Researcher: The target is a HigA family addiction module antidote protein from Pseudomonadota: MHMHNPAHPGEILKDWLDDLDQTIAGFADRIDVSRTTMSKIINGHSRVTADVDLRLAAALGTTEGYWLRIQTQRDLWEAKQQARPNIQRLALAA

The starting binder is an antibody Fv: VH: EVQLVESGGGLVQPGGSLRLSCAASGFSIDNTPMSWVRQAPGKGLEWVATIVGELGETYYLDSVKGRFTISRDSSKNTLYLQMNSLRAEDTAVYYCAPPIDPFEDYWGQGTLVTVSS VL: DIQMTQSPSSLSASVGDRVTITCKASQNISNMLAWYQQKPGKAPKTLIYLASILETGVPSRFSGSGSGTDFTLTISSLQPEDFATYFCLQIRKIKPTFGQGTKVEIK

This is the structural model for those sequences.
Amino acid sequence: MHMHNPAHPGEILKDWLDDLDQTIAGFADRIDVSRTTMSKIINGHSRVTADVDLRLAAALGTTEGYWLRIQTQRDLWEAKQQARPNIQRLALAA
Amino acid sequence: EVQLVESGGGLVQPGGSLRLSCAASGFSIDNTPMSWVRQAPGKGLEWVATIVGELGETYYLDSVKGRFTISRDSSKNTLYLQMNSLRAEDTAVYYCAPPIDPFEDYWGQGTLVTVSS
Amino acid sequence: DIQMTQSPSSLSASVGDRVTITCKASQNISNMLAWYQQKPGKAPKTLIYLASILETGVPSRFSGSGSGTDFTLTISSLQPEDFATYFCLQIRKIKPTFGQGTKVEIK
């Protein structure tokens, strides 16, 4: 997997809400998520959790896991931007 | 096994109407955004319409807005495209697919719509 | 709306050649791009999603790179079965848009 600067799912969600003429506050109310939590996700300061993914799937009709899979790719990329310890591959000994 | 089967294409006069169907099996069409995508002979792919969300919110290519209606019937697991006021430029193979969801890789085989005198 | 511009529109290459197809978005789409392969008379098939992730069953000679506005599909060693038209698709916005396609012909 060779991913460069993948989207935070909040960025994609914000673009979708704009296309759907939905305010952040109005959409947060629709999926029963606090406005603070929604704003943090939209701004990239909080992750989409499994719970949030399922709420988005219910409201937007996305496949369950859609937003979470985007989040996972972002998380892996961010971790790779940090120095990584040298970890020996386990066991190729018979 | 996931399957999408389009039907309802045919030859129609300009100004006429057709209704396309896309029967789905192996998944529920309510659980992913569903789209119609068309391809004119020898040309590229063009998105036409999407239905998304529990309430079935719809979006259209500007050139078909007001003439085409995307809908679905959950009890039949079937997507529809009602095409009215057809024009020669609407001639294409029409596919149903969920291209907005890249994690769901299934397309139908397409149904040909020909708009000609 | 986001416009996707592919280049080249067509190319001819020999078996074993490295083939590169590019796609440029009119605005930043991050990695929200897919590549499709379409063989004559068939529906499109996903090769790559999220710019760089190979779909299950896609040969490792296919690769994708890029983020933002500039994206590349590479076939490292062209095979006879790779004769097809290739499309990029952006899914950053709820209205997806396709590139116009690149037809790859085997010499």
């Amino acid at each position: 997997m060779h991913m460069h600067n993948p989207a935070h799912p909040g960025e994609i969600l914000k673009d979708w809400l704009d296309d759907l003429d939905q305010t952040i506050a109005g959409f947060a109310d629709r999926i029963d998520v606090s406005r603070t939590t929604m704003s943090k996700i939209i701004n990239g300061h909080s992750r989409v959790t499994a719970d949030v993914d399922l709420r988005l799937a219910a409201a937007l009709g996305t496949t369950e896991g859609y937003w979470l899979r985007i989040q996972t790719q972002r998380d892996l990329w961010e971790a790779k931007q940090q120095a990584r310890p040298n970890i020996q591959r386990l066991a190729l000994a018979a | 096994e996931v399957q999408l089967v389009e039907s309802g294409g045919g030859l129609v006069q300009p100004g006429g109407s057709l209704r396309l169907s896309c029967a789905a099996s192996g998944f529920s069409i309510d659980n992913t955004p569903m789209s119609w995508v068309r391809q004119a002979p020898g040309k590229g792919l063009e998105w036409v319409a999407t239905i998304v969300g529990e309430l079935g919110e719809t979006y259209y290519l500007d050139s078909v807005k007001g003439r085409f209606t995307i809908s679905r019937d959950s009890s039949k697991n079937t997507l529809y495209l009602q095409m009215n006021s057809l024009r020669a430029e609407d001639t294409a193979v029409y596919y149903c697919a969920p291209p907005i969801d890249p994690f769901e890789d299934y397309w139908g085989q397409g149904t040909l719509v020909t708009v000609s005198s | 709306d986001i416009q996707m511009t592919q280049s080249p529109s067509s190319l001819s290459a020999s078996v074993g050649d490295r083939v590169t197809i590019t796609c440029k978005a009119s605005q930043n789409i991050s990695n929200m791009l897919a590549w499709y392969q379409q063989k004559p008379g068939k529906a499109p098939k996903t090769l790559i999603y999220l710019a760089s992730i190979l779909e299950t069953g896609v040969p490792s000679r296919f690769s994708g790179s890029g983020s933002g506005t500039d994206f590349t599909l590479t076939i490292s060693s062209l095979q006879p079965e790779d004769f097809a038209t290739y499309f990029c698709l952006q899914i950053r916005k709820i209205k997806p848009t396709f590139g116009q396609g690149t037809k790859v012909e085997i010499k």

How does it sit?

Modeller: All structures and outcomes here are computed predictions, untested by experiment. Numbering is sequential along each chain; H: and L: mark the binder's heavy and light chains, and unprefixed residues are the target's.

The first two heavy-chain loops form backbone hydrogen bonds with Leu60, Gly61 and Thr63, while the third rests against Trp16, Tyr66 and Arg69. The light chain covers the target's N-terminal loop and forms salt bridges with Glu11, Asp15 and Asp19 on the following helix.

Researcher: What does H:Pro33Asp/L:Lys95Asp do to complex formation?

Modeller: It is predicted to be strongly disfavoured. H:Asp33, like the proline, only grazes the target near Gly61, but the backbone bonds to Leu60, Gly61 and Thr63 disappear. L:Asp95 loses the lysine's faint contact with Asp19. Carboxylates may be unwelcome near backbone carbonyls and an acidic helix, though neither swap is isolated.

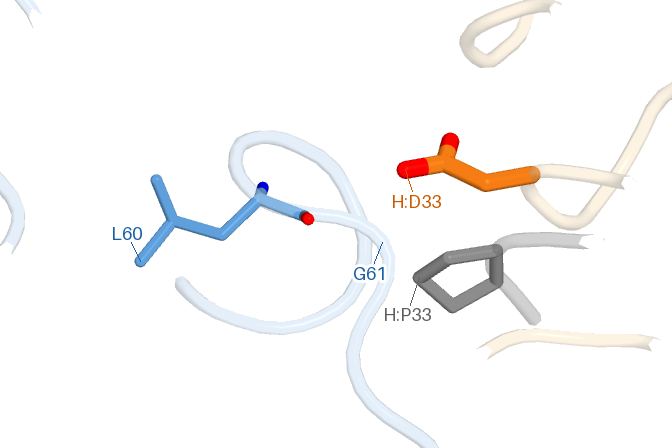
H:Pro33Asp near Leu60 and Gly61, with the old binder overlaid on the new pose, the old side chain gray, the new orange and target residues blue. In every panel, a dashed line is a polar contact in that particular model; only those that persist from model to model count as bonds in the text.

Researcher: Is H:Glu104Ile a gain or a loss for binding?

Modeller: Neither, as modelled. Both side chains only brush Thr63, which may explain why trading charge for a hydrophobic group matters little.

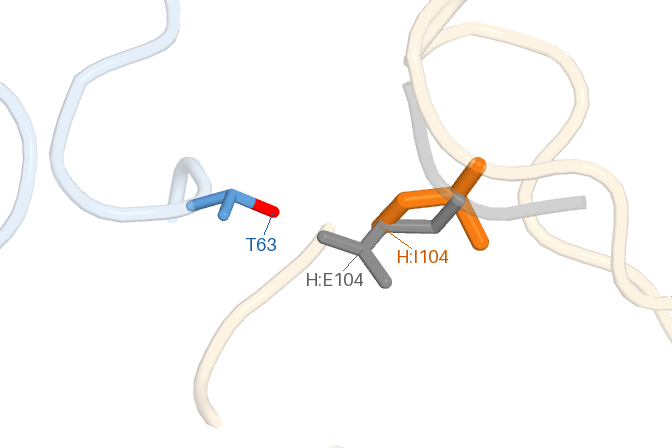
H:Glu104Ile beside Thr63.

Researcher: Does the L:Arg92Ala mutant bind more or less avidly?

Modeller: Less avidly, in the prediction. The arginine, in the third light-chain loop, pairs with Glu11 and Asp15, lies against Ile12 and hydrogen-bonds to Trp16 through its backbone. Alanine keeps only glancing contacts, suggesting that reach and positive charge matter here.

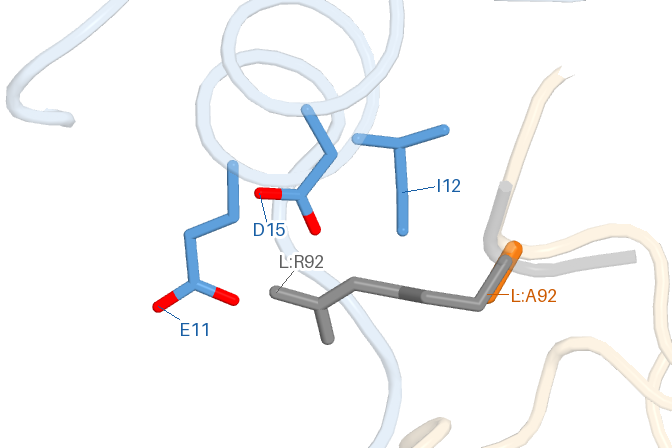
L:Arg92Ala with Glu11, Ile12 and Asp15.

Researcher: And H:Gly53Ile/H:Pro102Asp/L:Arg92Gln: tighter, looser or the same?

Modeller: Much looser, by prediction. H:Ile53 loses glycine's backbone bond to Leu60, and H:Asp102 gives up proline's packing against Tyr66. L:Gln92 hydrogen-bonds to Asp15 but cannot form salt bridges. Any of these could contribute. The starting design remains the parent sequence.

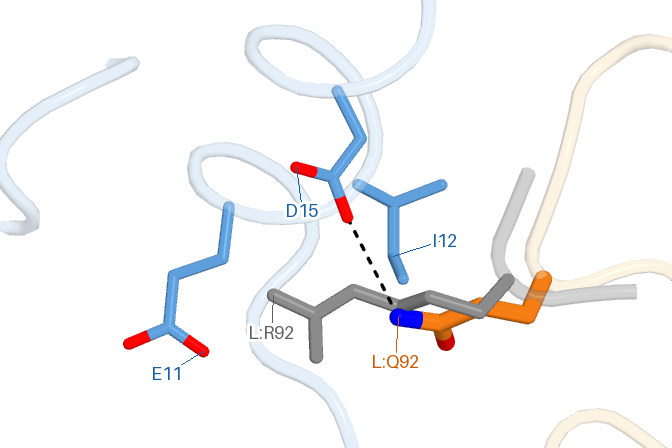
L:Arg92Gln with Glu11, Ile12 and Asp15.

Researcher: Is L:Ile94Trp bad news for binding?

Modeller: No, it is predicted to be good news, and this mutant becomes the parent sequence. Both residues touch Trp16, Asp19 and Leu20, but the pose shifts. H:Pro33 now meets Leu60, H:Pro99 meets Gly61 and H:Glu57 pairs with Arg30, while the heavy chain's backbone bonds to Leu60, Gly61 and Thr63 go. The benefit may come from the larger ring reseating the binder.

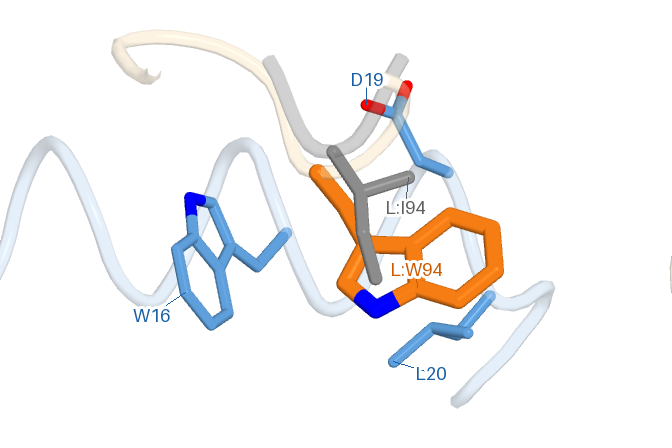
L:Ile94Trp against Trp16, Asp19 and Leu20.

Researcher: How does H:Phe103Tyr/L:Arg92Tyr/L:Trp94His affect complex formation?

Modeller: It is predicted to be heavily disfavoured. H:Tyr103 keeps phenylalanine's contacts. L:Tyr92 still touches Ile12 but loses the Asp15 salt bridge, and L:His94 lets go of Asp19. A weaker hold on the acidic helix is a plausible cause.

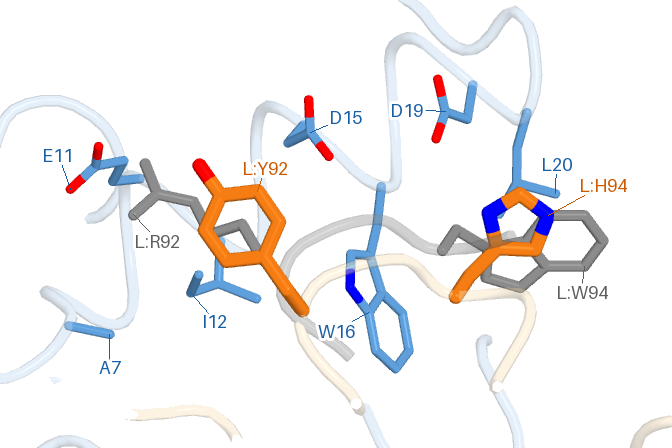
L:Arg92Tyr/L:Trp94His amid Glu11, Ile12, Asp15, Trp16, Asp19 and Leu20.

Researcher: Would H:Asn31Asp/H:Phe103Tyr be a gain or a loss?

Modeller: Neither is expected. H:Asn31 hardly reaches Ala58, and aspartate has no lasting contact. Either ring at H:103 lies against Thr63, Tyr66 and Arg69. The added hydroxyl seems tolerated, which points toward the light-chain swaps in the previous mutant.

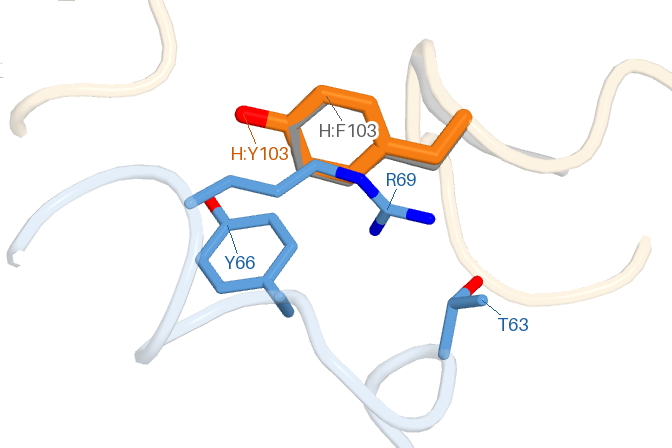
H:Phe103Tyr against Thr63, Tyr66 and Arg69.

Researcher: Does H:Leu55Ser/H:Pro99Ile bind more or less avidly than the parent sequence?

Modeller: Far less avidly, as computed. H:Ser55 skims Arg30, where leucine had no stable contact, and H:Ile99 loses proline's packing against Gly61. The pose shifts, separating H:Pro33 from Leu60 and breaking the bond from L:Arg92 to Trp16. Proline may help shape the third heavy-chain loop, but the swaps' effects cannot be separated.

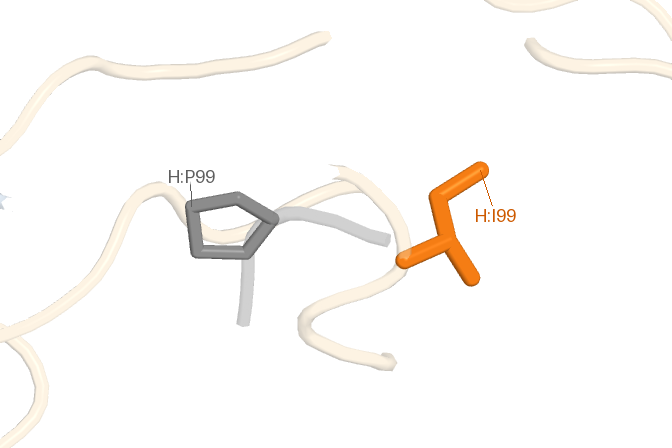
H:Pro99Ile, with the old binder overlaid on the new pose and no target residue close enough to draw.

Researcher: What is the verdict on H:Pro33Leu/H:Val52Thr/L:Lys93Arg?

Modeller: Tighter binding is predicted, and all three enter the parent sequence. H:Leu33 keeps the packing against Leu60 and Gly61 and adds a backbone bond to Gly61, possibly using the amide hydrogen that proline lacks. H:Thr52 settles against Leu60, which valine did not. L:Arg93 turns lysine's fleeting contacts into packing against Asp15 and a salt bridge with Asp19. Nearby, H:Gly53 and H:Glu54 gain backbone bonds to Leu60 and Ala58. No single swap can take the credit.

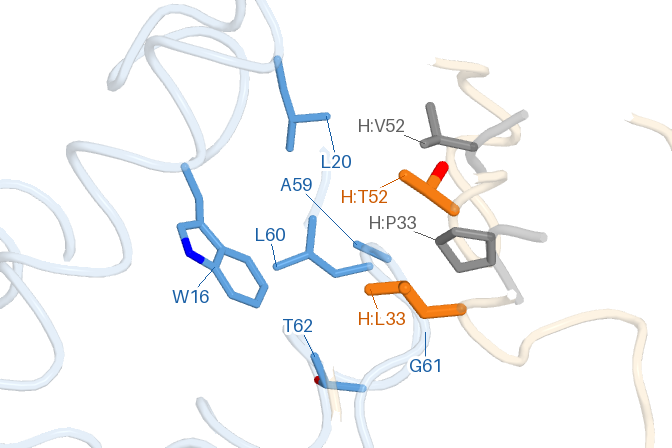
H:Pro33Leu/H:Val52Thr with Trp16, Leu20 and Ala59 through Thr62.

Researcher: Is H:Glu54Gly/L:Trp94Ile bad news?

Modeller: Neither good nor bad, in the prediction, so the parent sequence stays. H:Gly54 loses glutamate's backbone bonds to Ala58 and Ala59, while L:Ile94 keeps tryptophan's partners. The large ring's earlier advantage may not carry over to this background.

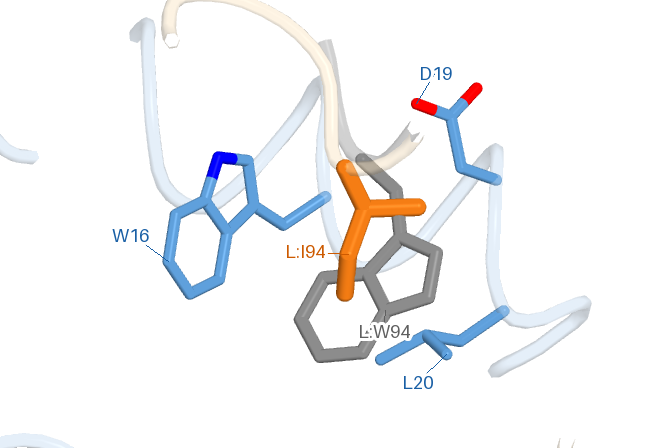
L:Trp94Ile against Trp16, Asp19 and Leu20.

Researcher: What does L:Ser30Tyr/L:Trp94Ile do to complex formation?

Modeller: It is predicted to be favoured, and both swaps are carried forward. In the first light-chain loop, serine touches only Ala7, whereas tyrosine spreads across Pro6, Ala7, Glu11 and Ile12. L:Ile94 again keeps the same partners, and L:Arg93 adds a salt bridge with Asp15. Broader coverage by the ring may help, although the tyrosine swap never appears alone.

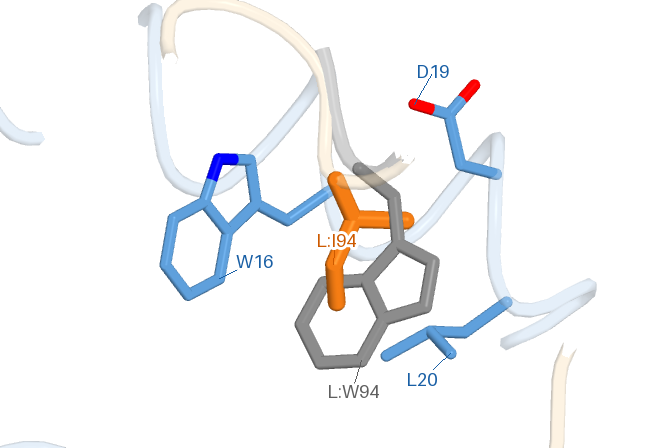
L:Trp94Ile beside Trp16, Asp19 and Leu20.

Researcher: Is H:Ile29Val/H:Asn31Glu a gain or a loss?

Modeller: Neither, as computed. At H:29, neither residue holds a target contact, and at H:31 both merely graze Ala57 and Gly61. This part of the loop appears peripheral.

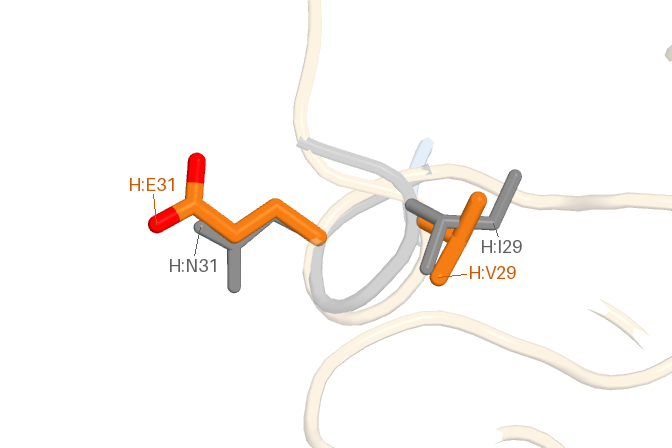
H:Ile29Val/H:Asn31Glu, with no target residue near enough to draw.

Researcher: Does the H:Asn31Asp/H:Glu54Gly mutant bind more or less avidly?

Modeller: About equally avidly, by prediction. H:Asp31 stays at the fringe, like asparagine. H:Gly54 gives up the bonds to Ala58 and Ala59, and H:Leu33 comes off Leu60. The contacts do not explain why those losses cost nothing evident.

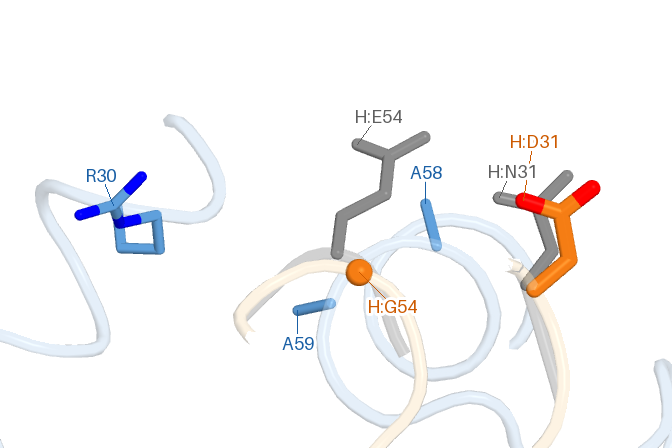
H:Asn31Asp/H:Glu54Gly with Arg30, Ala58 and Ala59.

Researcher: And H:Glu54Gly alone: tighter, looser or the same?

Modeller: The same, as modelled. Its backbone bonds and its packing against Ala58 fade again, so they appear dispensable in this parent sequence.

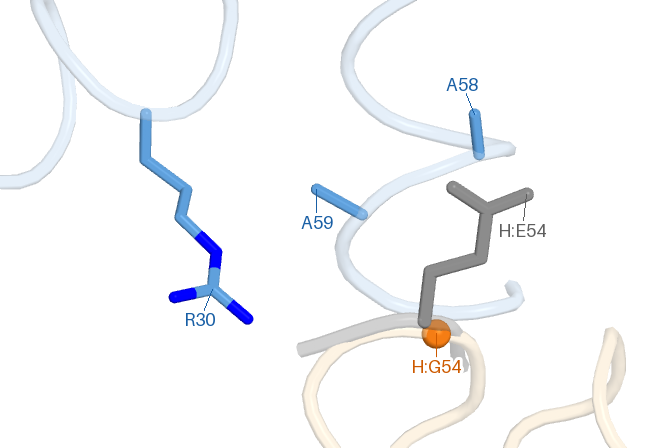
H:Glu54Gly near Arg30, Ala58 and Ala59.

Researcher: Is H:Glu57Leu bad news for binding?

Modeller: No, it is predicted to be neither good nor bad. Glutamate's hydrogen bond to Gln22 gives way to leucine's packing against Leu20 and Gln22, and H:Leu55 reaches Phe27. Polar and nonpolar contacts may trade evenly here.

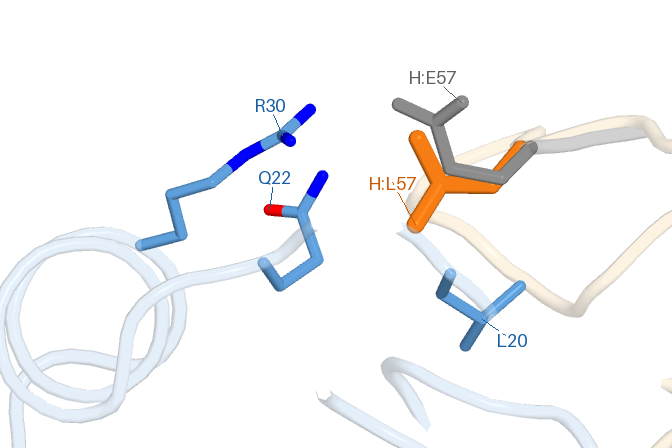
H:Glu57Leu with Leu20, Gln22 and Arg30.

Researcher: How does H:Thr32Ala/L:Tyr30His affect complex formation?

Modeller: It is predicted to be essentially unaffected. Either residue at H:32 only brushes Gly61. L:His30 loses tyrosine's contact with Ile12 but still covers Pro6, Ala7 and Glu11, and hydrogen-bonds to Glu11 and the Asn5 backbone. A smaller, polar ring seems to serve as well.

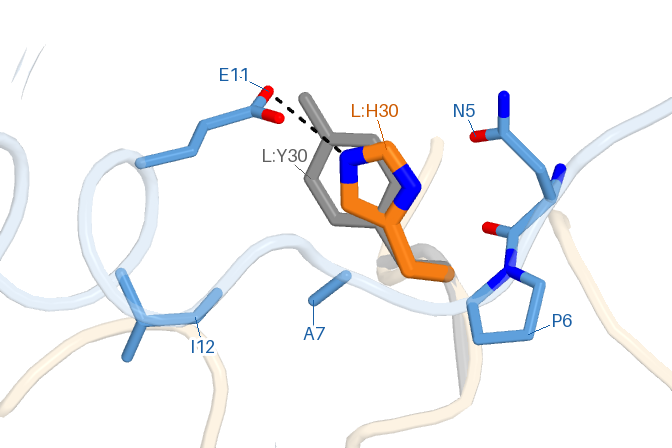
L:Tyr30His with Asn5, Pro6, Ala7, Glu11 and Ile12.

Researcher: Which design comes out best overall?

Modeller: The one carrying H:Pro33Leu/H:Val52Thr/L:Ser30Tyr/L:Lys93Arg, with L:94 back at isoleucine. It is predicted to be far better than the start, and its interface is modelled with confidence.

Its sequence is: VH: EVQLVESGGGLVQPGGSLRLSCAASGFSIDNTLMSWVRQAPGKGLEWVATITGELGETYYLDSVKGRFTISRDSSKNTLYLQMNSLRAEDTAVYYCAPPIDPFEDYWGQGTLVTVSS VL: DIQMTQSPSSLSASVGDRVTITCKASQNIYNMLAWYQQKPGKAPKTLIYLASILETGVPSRFSGSGSGTDFTLTISSLQPEDFATYFCLQIRRIKPTFGQGTKVEIK

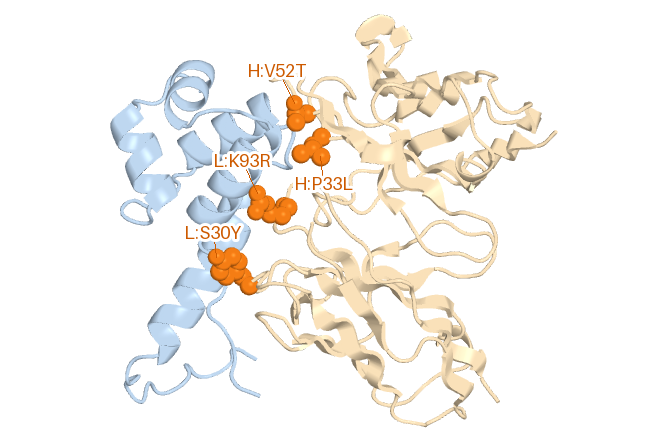
The whole final complex, with the target pale blue, the binder pale orange and side chains that differ from the start as orange spheres.

Researcher: What does this target want from a binder?

Modeller: The predictions favour long, positive side chains facing Asp15 and Asp19, with the clearest case for L:Arg92 and support from a combined mutant for L:Arg93. They favour a hydrophobic residue at L:94 against Trp16 and Leu20, either isoleucine or tryptophan depending on the background. The preferred designs also lay a ring, tyrosine or histidine, over Pro6 and Ala7 from L:30.

On the heavy chain, they place H:Leu33 and H:Thr52 by Leu60, backbone bonds from H:Leu33 and H:Gly53 to Gly61 and Leu60, and an aromatic H:103 against Tyr66 and Arg69. H:31, H:54 and H:57 tolerate the swaps tried.

The predictions argue against removing the charge at L:92. Less certainly, because these swaps come only in combinations, they argue against aspartate at H:33, H:102 or L:95, bulk at H:53, histidine at L:94, and H:Leu55Ser/H:Pro99Ile.